Reading the interface of a minibinder against a TauD/TfdA-like protein

The surface our binder covers is part helix and part strand, with loops at its edges, and it mixes nonpolar patches with charged and polar side chains. It belongs to a TauD/TfdA-like domain-containing protein from Gammaproteobacteria.

Target sequence: MLFSAYTEESLSGIGHVVQDIEQVNKYTDGLRERISGLFKSAESRFGVSFSVPSGSYFQIEGPFGLVRANLVYANEGNGTFGRVVLRKHTLDEQGREAWPEIWAFRILKDGDILMGDNGPRLHNSGNTPDEHRNVATQPLVESIVLSAMKPR

Starting binder, 68 residues: SEPELFREWAESFIALIEDPEYSPEERAEYAEYARRVLDEDPDVPRRVEEGSDRTREAYRRLRRLIDQ

Every structure and outcome here reflects a computational model's view of the interface, and none is a laboratory measurement.

At the start, the binder's first helix lies along the target helix bearing Pro139, Glu142, Leu146 and Met149. Its second helix covers the target's strand residues around Pro120, the loop between them approaches the target's His123 and His132, and two binder aspartates pair with the target's Lys150. Each variant is made from the best design so far and compared with it. Substitutions are always in the binder.

We begin with Glu2Arg, which the calculation disfavors. Near the start of the first helix, either side chain rests against the target's Met149, so reversing the charge gains nothing there. Elsewhere, the binder's Asp43 loses its salt bridge to the target's Lys150. That loss may matter, though its connection to position 2 is unclear. Glu2 stays.

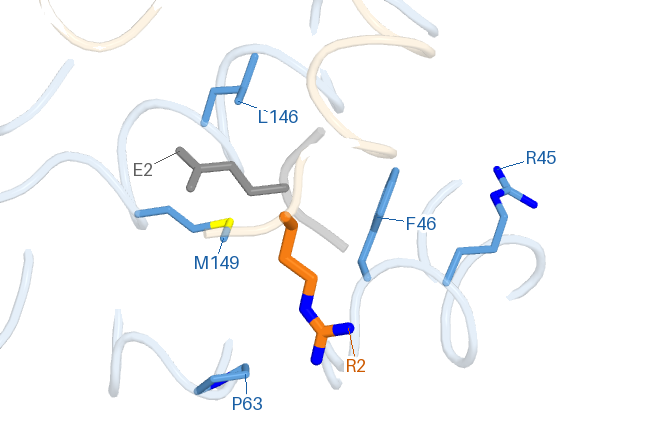
Glu2Arg near the target's Arg45, Phe46 and Met149, with the old side chain gray, the new one orange and target residues blue. These views use one predicted model apiece and draw its polar contacts as dashes; the discussion ignores those that don't recur across predictions.

For Arg47Tyr, the predicted effect is positive. The arginine, in the third helix, only grazes the target's Leu146, whereas tyrosine settles against that leucine and hydrogen-bonds to the target's Lys150. A ring with a hydroxyl plausibly suits this pairing of nonpolar and charged neighbors, and it removes a positive charge from the lysine's vicinity. Tyr47 is carried forward.

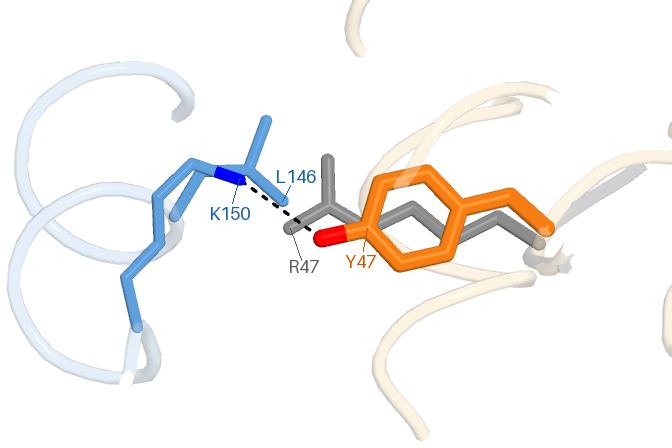
Arg47Tyr beside the target's Leu146 and Lys150.

Tyr33Gln is strongly disfavored. From the second helix, the tyrosine covers the target's Met115, Gly119 and Pro120. With glutamine, the model cannot place the binder reliably, so there are no new contacts to inspect. Glycine and proline offer a good resting place for a flat ring, and a flexible polar side chain is probably a poor replacement. We keep Tyr33.

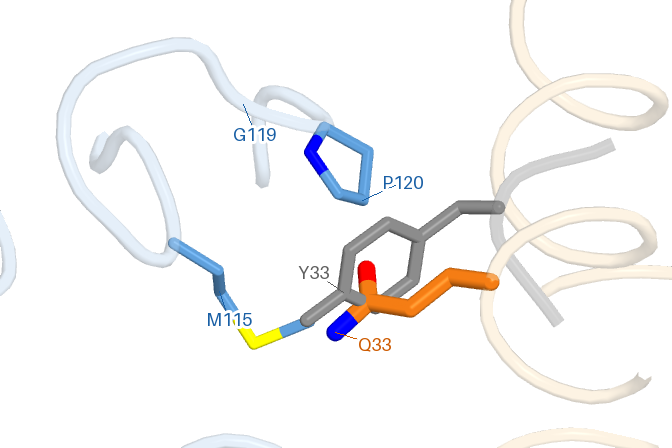
Tyr33Gln with the target's Met115, Gly119 and Pro120.

Leu16Phe has a large negative predicted effect. This leucine in the first helix makes only glancing contact with the target's Leu122, Val135, Ala136 and Pro139, which might look like room to grow. Yet phenylalanine leaves the binder's placement uncertain. Perhaps a rigid ring is harder to accommodate here, but we have no dependable structure to show it. Leu16 remains.

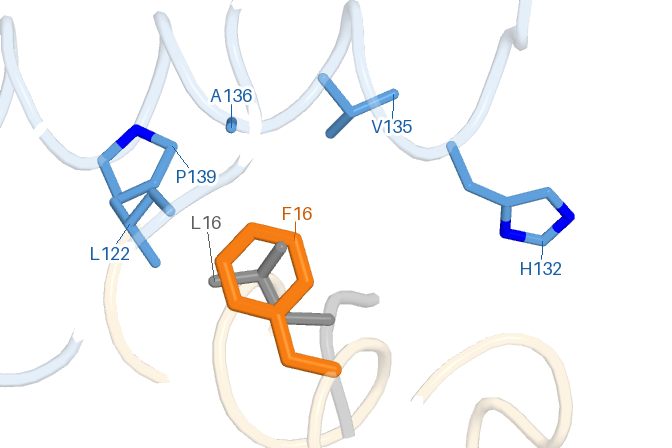
Leu16Phe among the target's Leu122, Val135, Ala136 and Pro139.

The calculation favors Glu21Tyr. In the loop after the first helix, glutamate lies against the target's His132. Tyrosine keeps that contact, extends to the target's Pro129 and His123, and hydrogen-bonds to His123. The likely advantage is that an aromatic face fits well among histidine and proline rings. Tyr21 joins the best design so far.

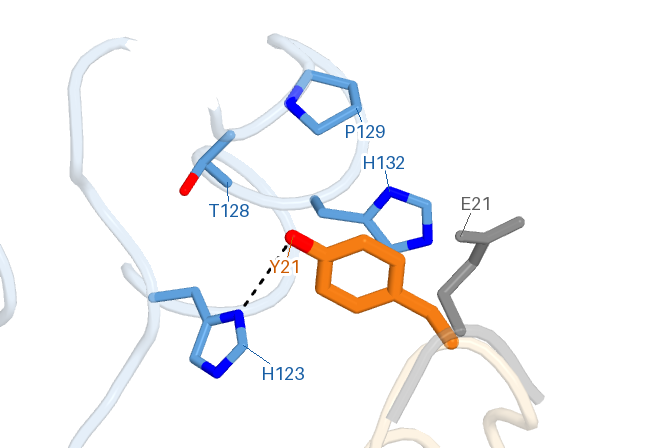
Glu21Tyr near the target's His123, Thr128, Pro129 and His132.

Next comes Tyr22Gln + Glu26Tyr, and its predicted effect is negative. In the loop, Gln22 retains little of the tyrosine's contact with the target's His123. In the second helix, Tyr26 trades the glutamate's hydrogen bond to His123 for bonds to the target's Asp112 and Arg121, while leaning on Arg121 and His123. The first helix gains some contact, but the binder's Tyr21 loses its hydrogen bond, and Tyr33 and Tyr47 lose some packing. New contacts evidently need not add up to a better interface. We cannot separate the two substitutions, and neither is kept.

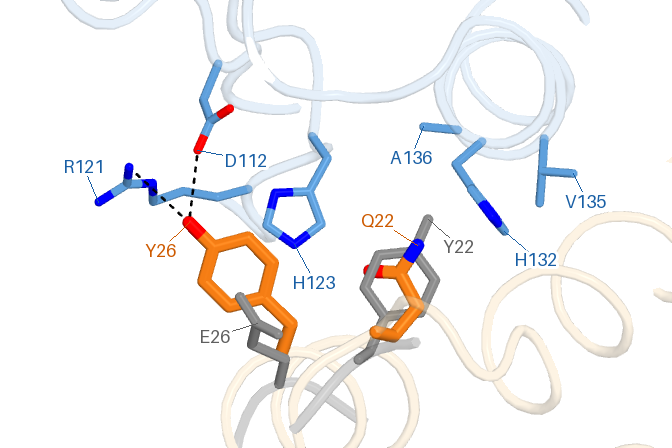
Tyr22Gln + Glu26Tyr with the target's Asp112, Arg121, His123 and His132.

Leu5Val + Thr55Val is favored by the calculation. In the first helix, Val5 keeps the leucine's contacts with the target's Phe46, Val145, Leu146 and Met149 but no longer reaches Glu142. Position 55, in the fourth helix, has no consistent contact with the target before or after. The binder's Leu16 now rests on the target's Val135, so the shorter side chain may let the first helix seat better. This variant alone cannot divide the credit, and both valines go forward.

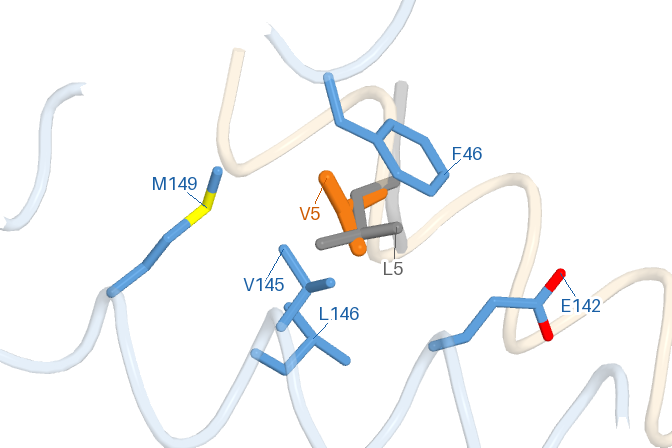
Leu5Val beside the target's Phe46, Glu142, Val145, Leu146 and Met149.

With Glu2Phe + Leu16Tyr, the predicted effect is negative. Phe2 meets the target's Met149, just as glutamate does. Tyr16 spreads beyond Val135 to the target's Leu122, Ala136 and Pro139, and hydrogen-bonds to the backbone of Ala136. Meanwhile, the binder's Phe13 comes off the target's Met115, Tyr30 comes off Leu122, and Tyr47 loses its bond to Lys150. A ring can therefore fit at position 16, possibly at its neighbors' expense, although Phe2 may share the blame. Both are set aside.

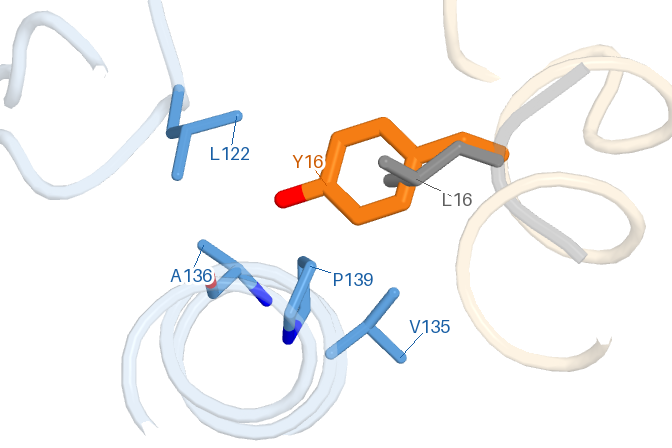
Leu16Tyr among the target's Leu122, Val135, Ala136 and Pro139.

Tyr21Glu, a return to the starting residue, is disfavored. The glutamate retains contact with the target's His132 but gives up Pro129 and His123, hydrogen bond included. The preference for tyrosine in this loop thus holds in both directions, and Tyr21 stays.

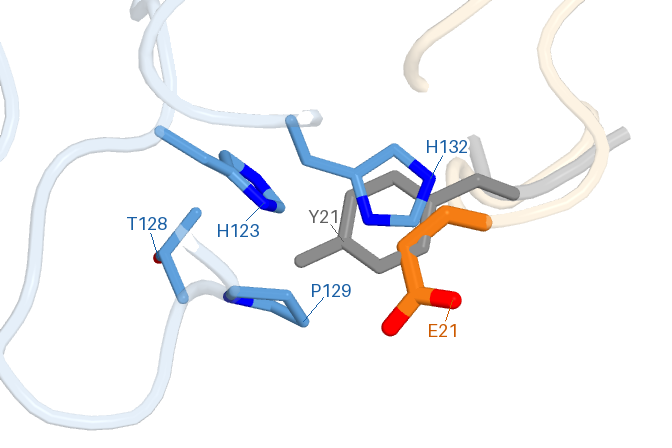
Tyr21Glu near the target's His123, Pro129 and His132.

Tyr22Phe leaves the prediction essentially unchanged. Without the hydroxyl, this loop residue still lies against the target's His123 and also reaches His132. The binder's Ser12, Leu16 and Asp19 pick up contacts, while Tyr21 loses hold of His123 and Tyr30 of Leu122. Gains and losses may cancel, and the hydroxyl appears dispensable. With no improvement, we retain Tyr22.

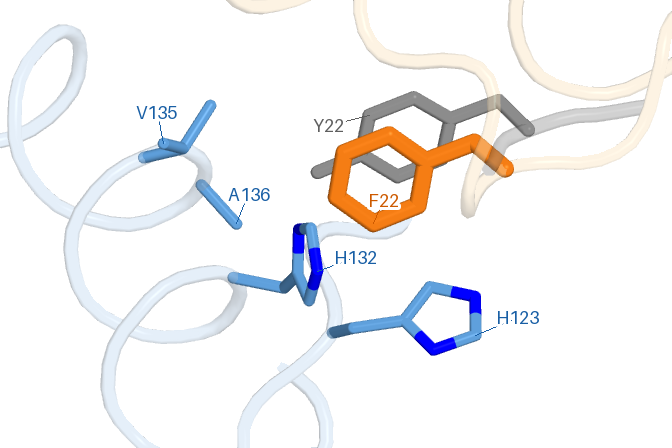
Tyr22Phe with the target's His123, His132, Val135 and Ala136.

The calculation is indifferent to Glu26Asp. The shorter acid still hydrogen-bonds to the target's His123 from the second helix, and the binder's Tyr22 gains contact with His132. Both Tyr21 and Tyr47 lose their hydrogen bonds without an evident penalty, which cautions us against explaining any outcome by those bonds alone. Glu26 is kept.

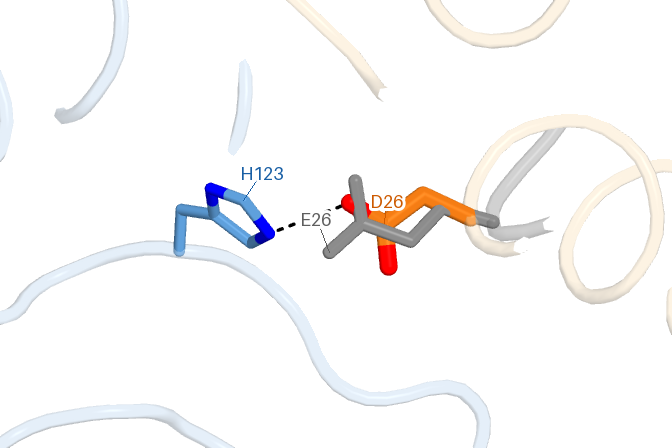
Glu26Asp beside the target's His123.

Ser1Glu + Tyr47Trp is disfavored by the calculation. At the binder's tip, serine brushes the target's Arg45, while glutamate finds no lasting partner. Trp47 still covers the target's Leu146 but does not hydrogen-bond to Lys150. Contacts also shift along the first helix: the binder's Ser12 loses its bond to the target's Glu142, and Leu16 leaves Val135. Tyr21 loses its bond to His123 too. The bulkier ring may disturb the fit, but its effect is not isolated, and neither substitution is retained.

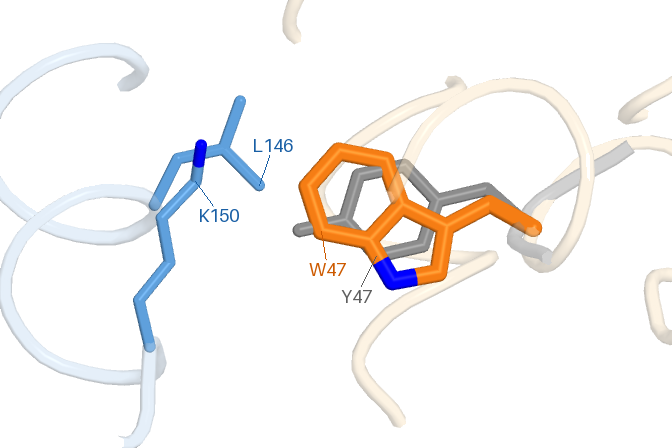
Tyr47Trp beside the target's Leu146 and Lys150.

For Arg54Lys, the predicted effect is neutral. Neither side chain engages the target consistently from this spot in the fourth helix, and the positive charge is preserved, so there is little reason to expect a difference. Arg54 remains.

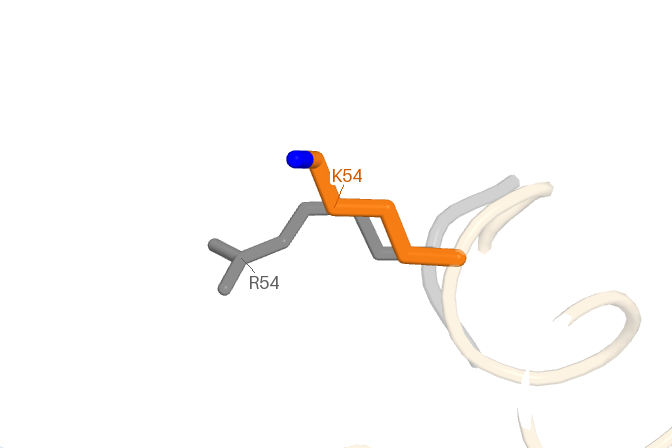
Arg54Lys, with no target residue near enough to be drawn.

The calculation disfavors Val5Ile + Glu26His. Isoleucine touches the same nonpolar target residues as valine, and histidine preserves the hydrogen bond from position 26 to the target's His123. The binder's Tyr21 and Tyr47 lose their hydrogen bonds, but that also happens with Glu26Asp at no apparent cost. The contacts do not explain this result, and we keep Val5 and Glu26.

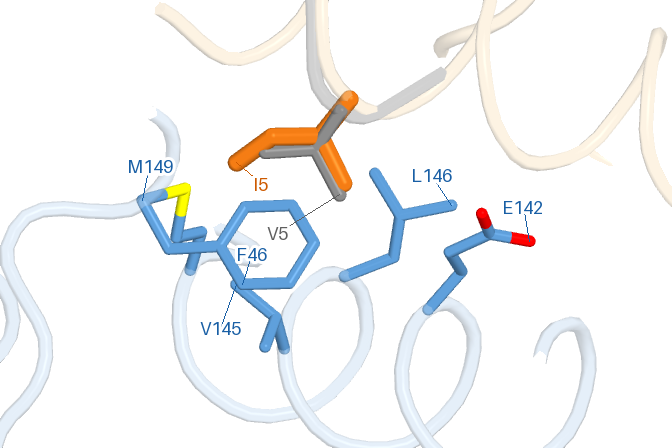
Val5Ile with the target's Phe46, Glu142, Val145, Leu146 and Met149.

Val5Leu + Tyr21Glu has a strongly negative predicted effect. Leucine again reaches the target's Glu142, glutamate again gives up His123 and Pro129, and the binder's Tyr47 loses its bond to Lys150. Because Tyr21Glu alone costs less, the comparison suggests that valine at position 5 contributes in its own right, perhaps by fitting the nonpolar patch more compactly. Neither reversal is adopted.

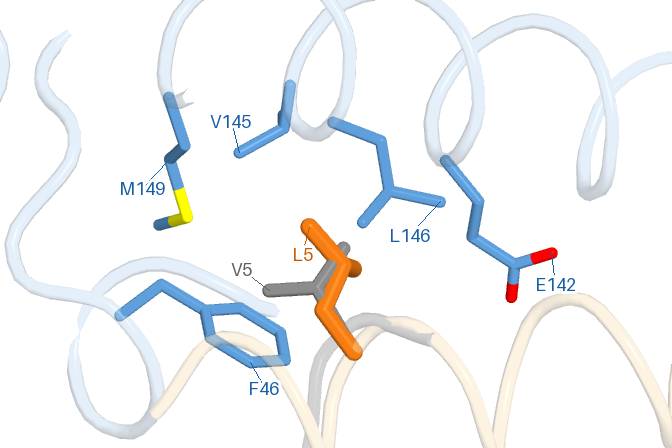
Val5Leu with the target's Phe46, Glu142, Val145, Leu146 and Met149.

Phe6Leu is neither favored nor disfavored. Both side chains only skim the target's Leu146 from the first helix. The binder's Leu16 and Tyr47 lose their packing against Val135 and Leu146, respectively, yet the prediction hardly moves. Position 6 seems peripheral to the interface, and Phe6 stays.

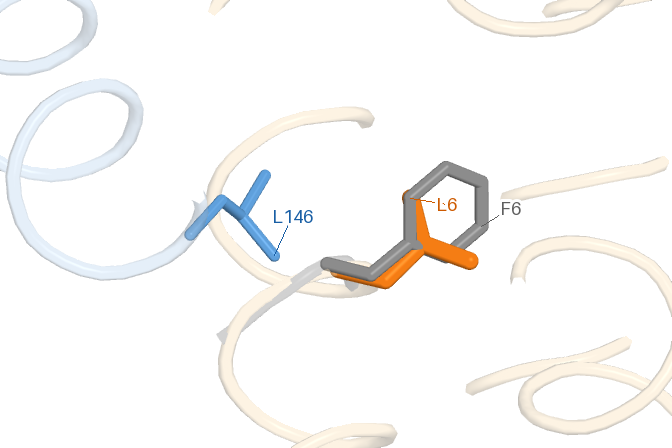
Phe6Leu near the target's Leu146.

Glu29Met makes no appreciable difference to the calculation. In the second helix, glutamate and methionine both sit at the fringe of the target's Pro120. A more hydrophobic side chain presumably offers little when it has so little surface to cover, and Glu29 is retained.

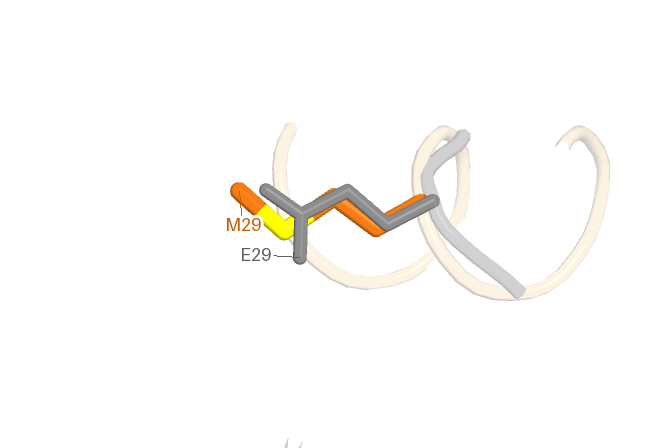
Glu29Met, with no target residue close enough to appear.

The best design overall carries Leu5Val + Glu21Tyr + Arg47Tyr + Thr55Val. The calculation strongly favors it over the start, and its interface is predicted with confidence.

Final binder: SEPEVFREWAESFIALIEDPYYSPEERAEYAEYARRVLDEDPDVPRYVEEGSDRVREAYRRLRRLIDQ

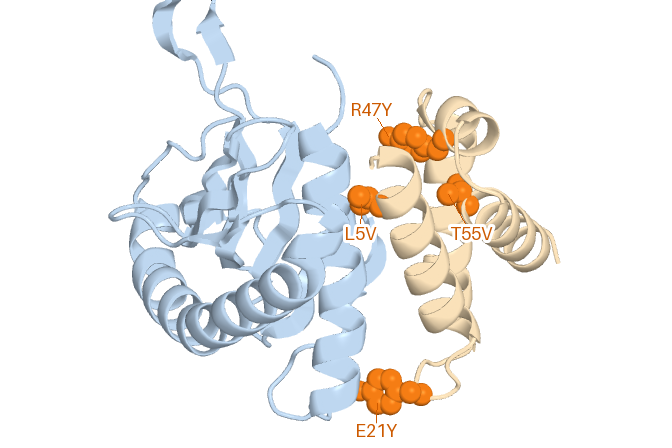
The final complex, with the target pale blue, the binder pale orange and the side chains that differ from the start as orange spheres.

So what does this target want? The predictions favor tyrosines at separate places on the binder: Tyr33 over the target's Met115, Gly119 and Pro120, Tyr21 among His123, Pro129 and His132, and Tyr47 beside Leu146 and Lys150. Along the first helix, they favor compact valine at position 5, against the target's Phe46, Val145, Leu146 and Met149, and leucine at position 16, against Val135. Near the target's His123, either tyrosine or phenylalanine serves at binder position 22, and either acid at position 26.

The modelled interface also rests on the binder's Trp9, Ser12, Phe13 and Tyr30, and on salt bridges from Glu8 to the target's Arg45 and from Asp41 and Asp43 to Lys150, though none of these binder positions is varied here. Positions 6, 29 and 54 tolerate the replacements tried.

The predictions argue against trading the ring at 21 or 33 for a flexible polar side chain, putting phenylalanine at 16, or placing arginine at 2. Tyrosine at 16, tryptophan at 47, isoleucine at 5, glutamine at 22 and rings at 26 deserve caution, although each appears only alongside another substitution. Overall, the predictions favor a side chain that covers its own patch of the target while leaving the rest of the binder well seated.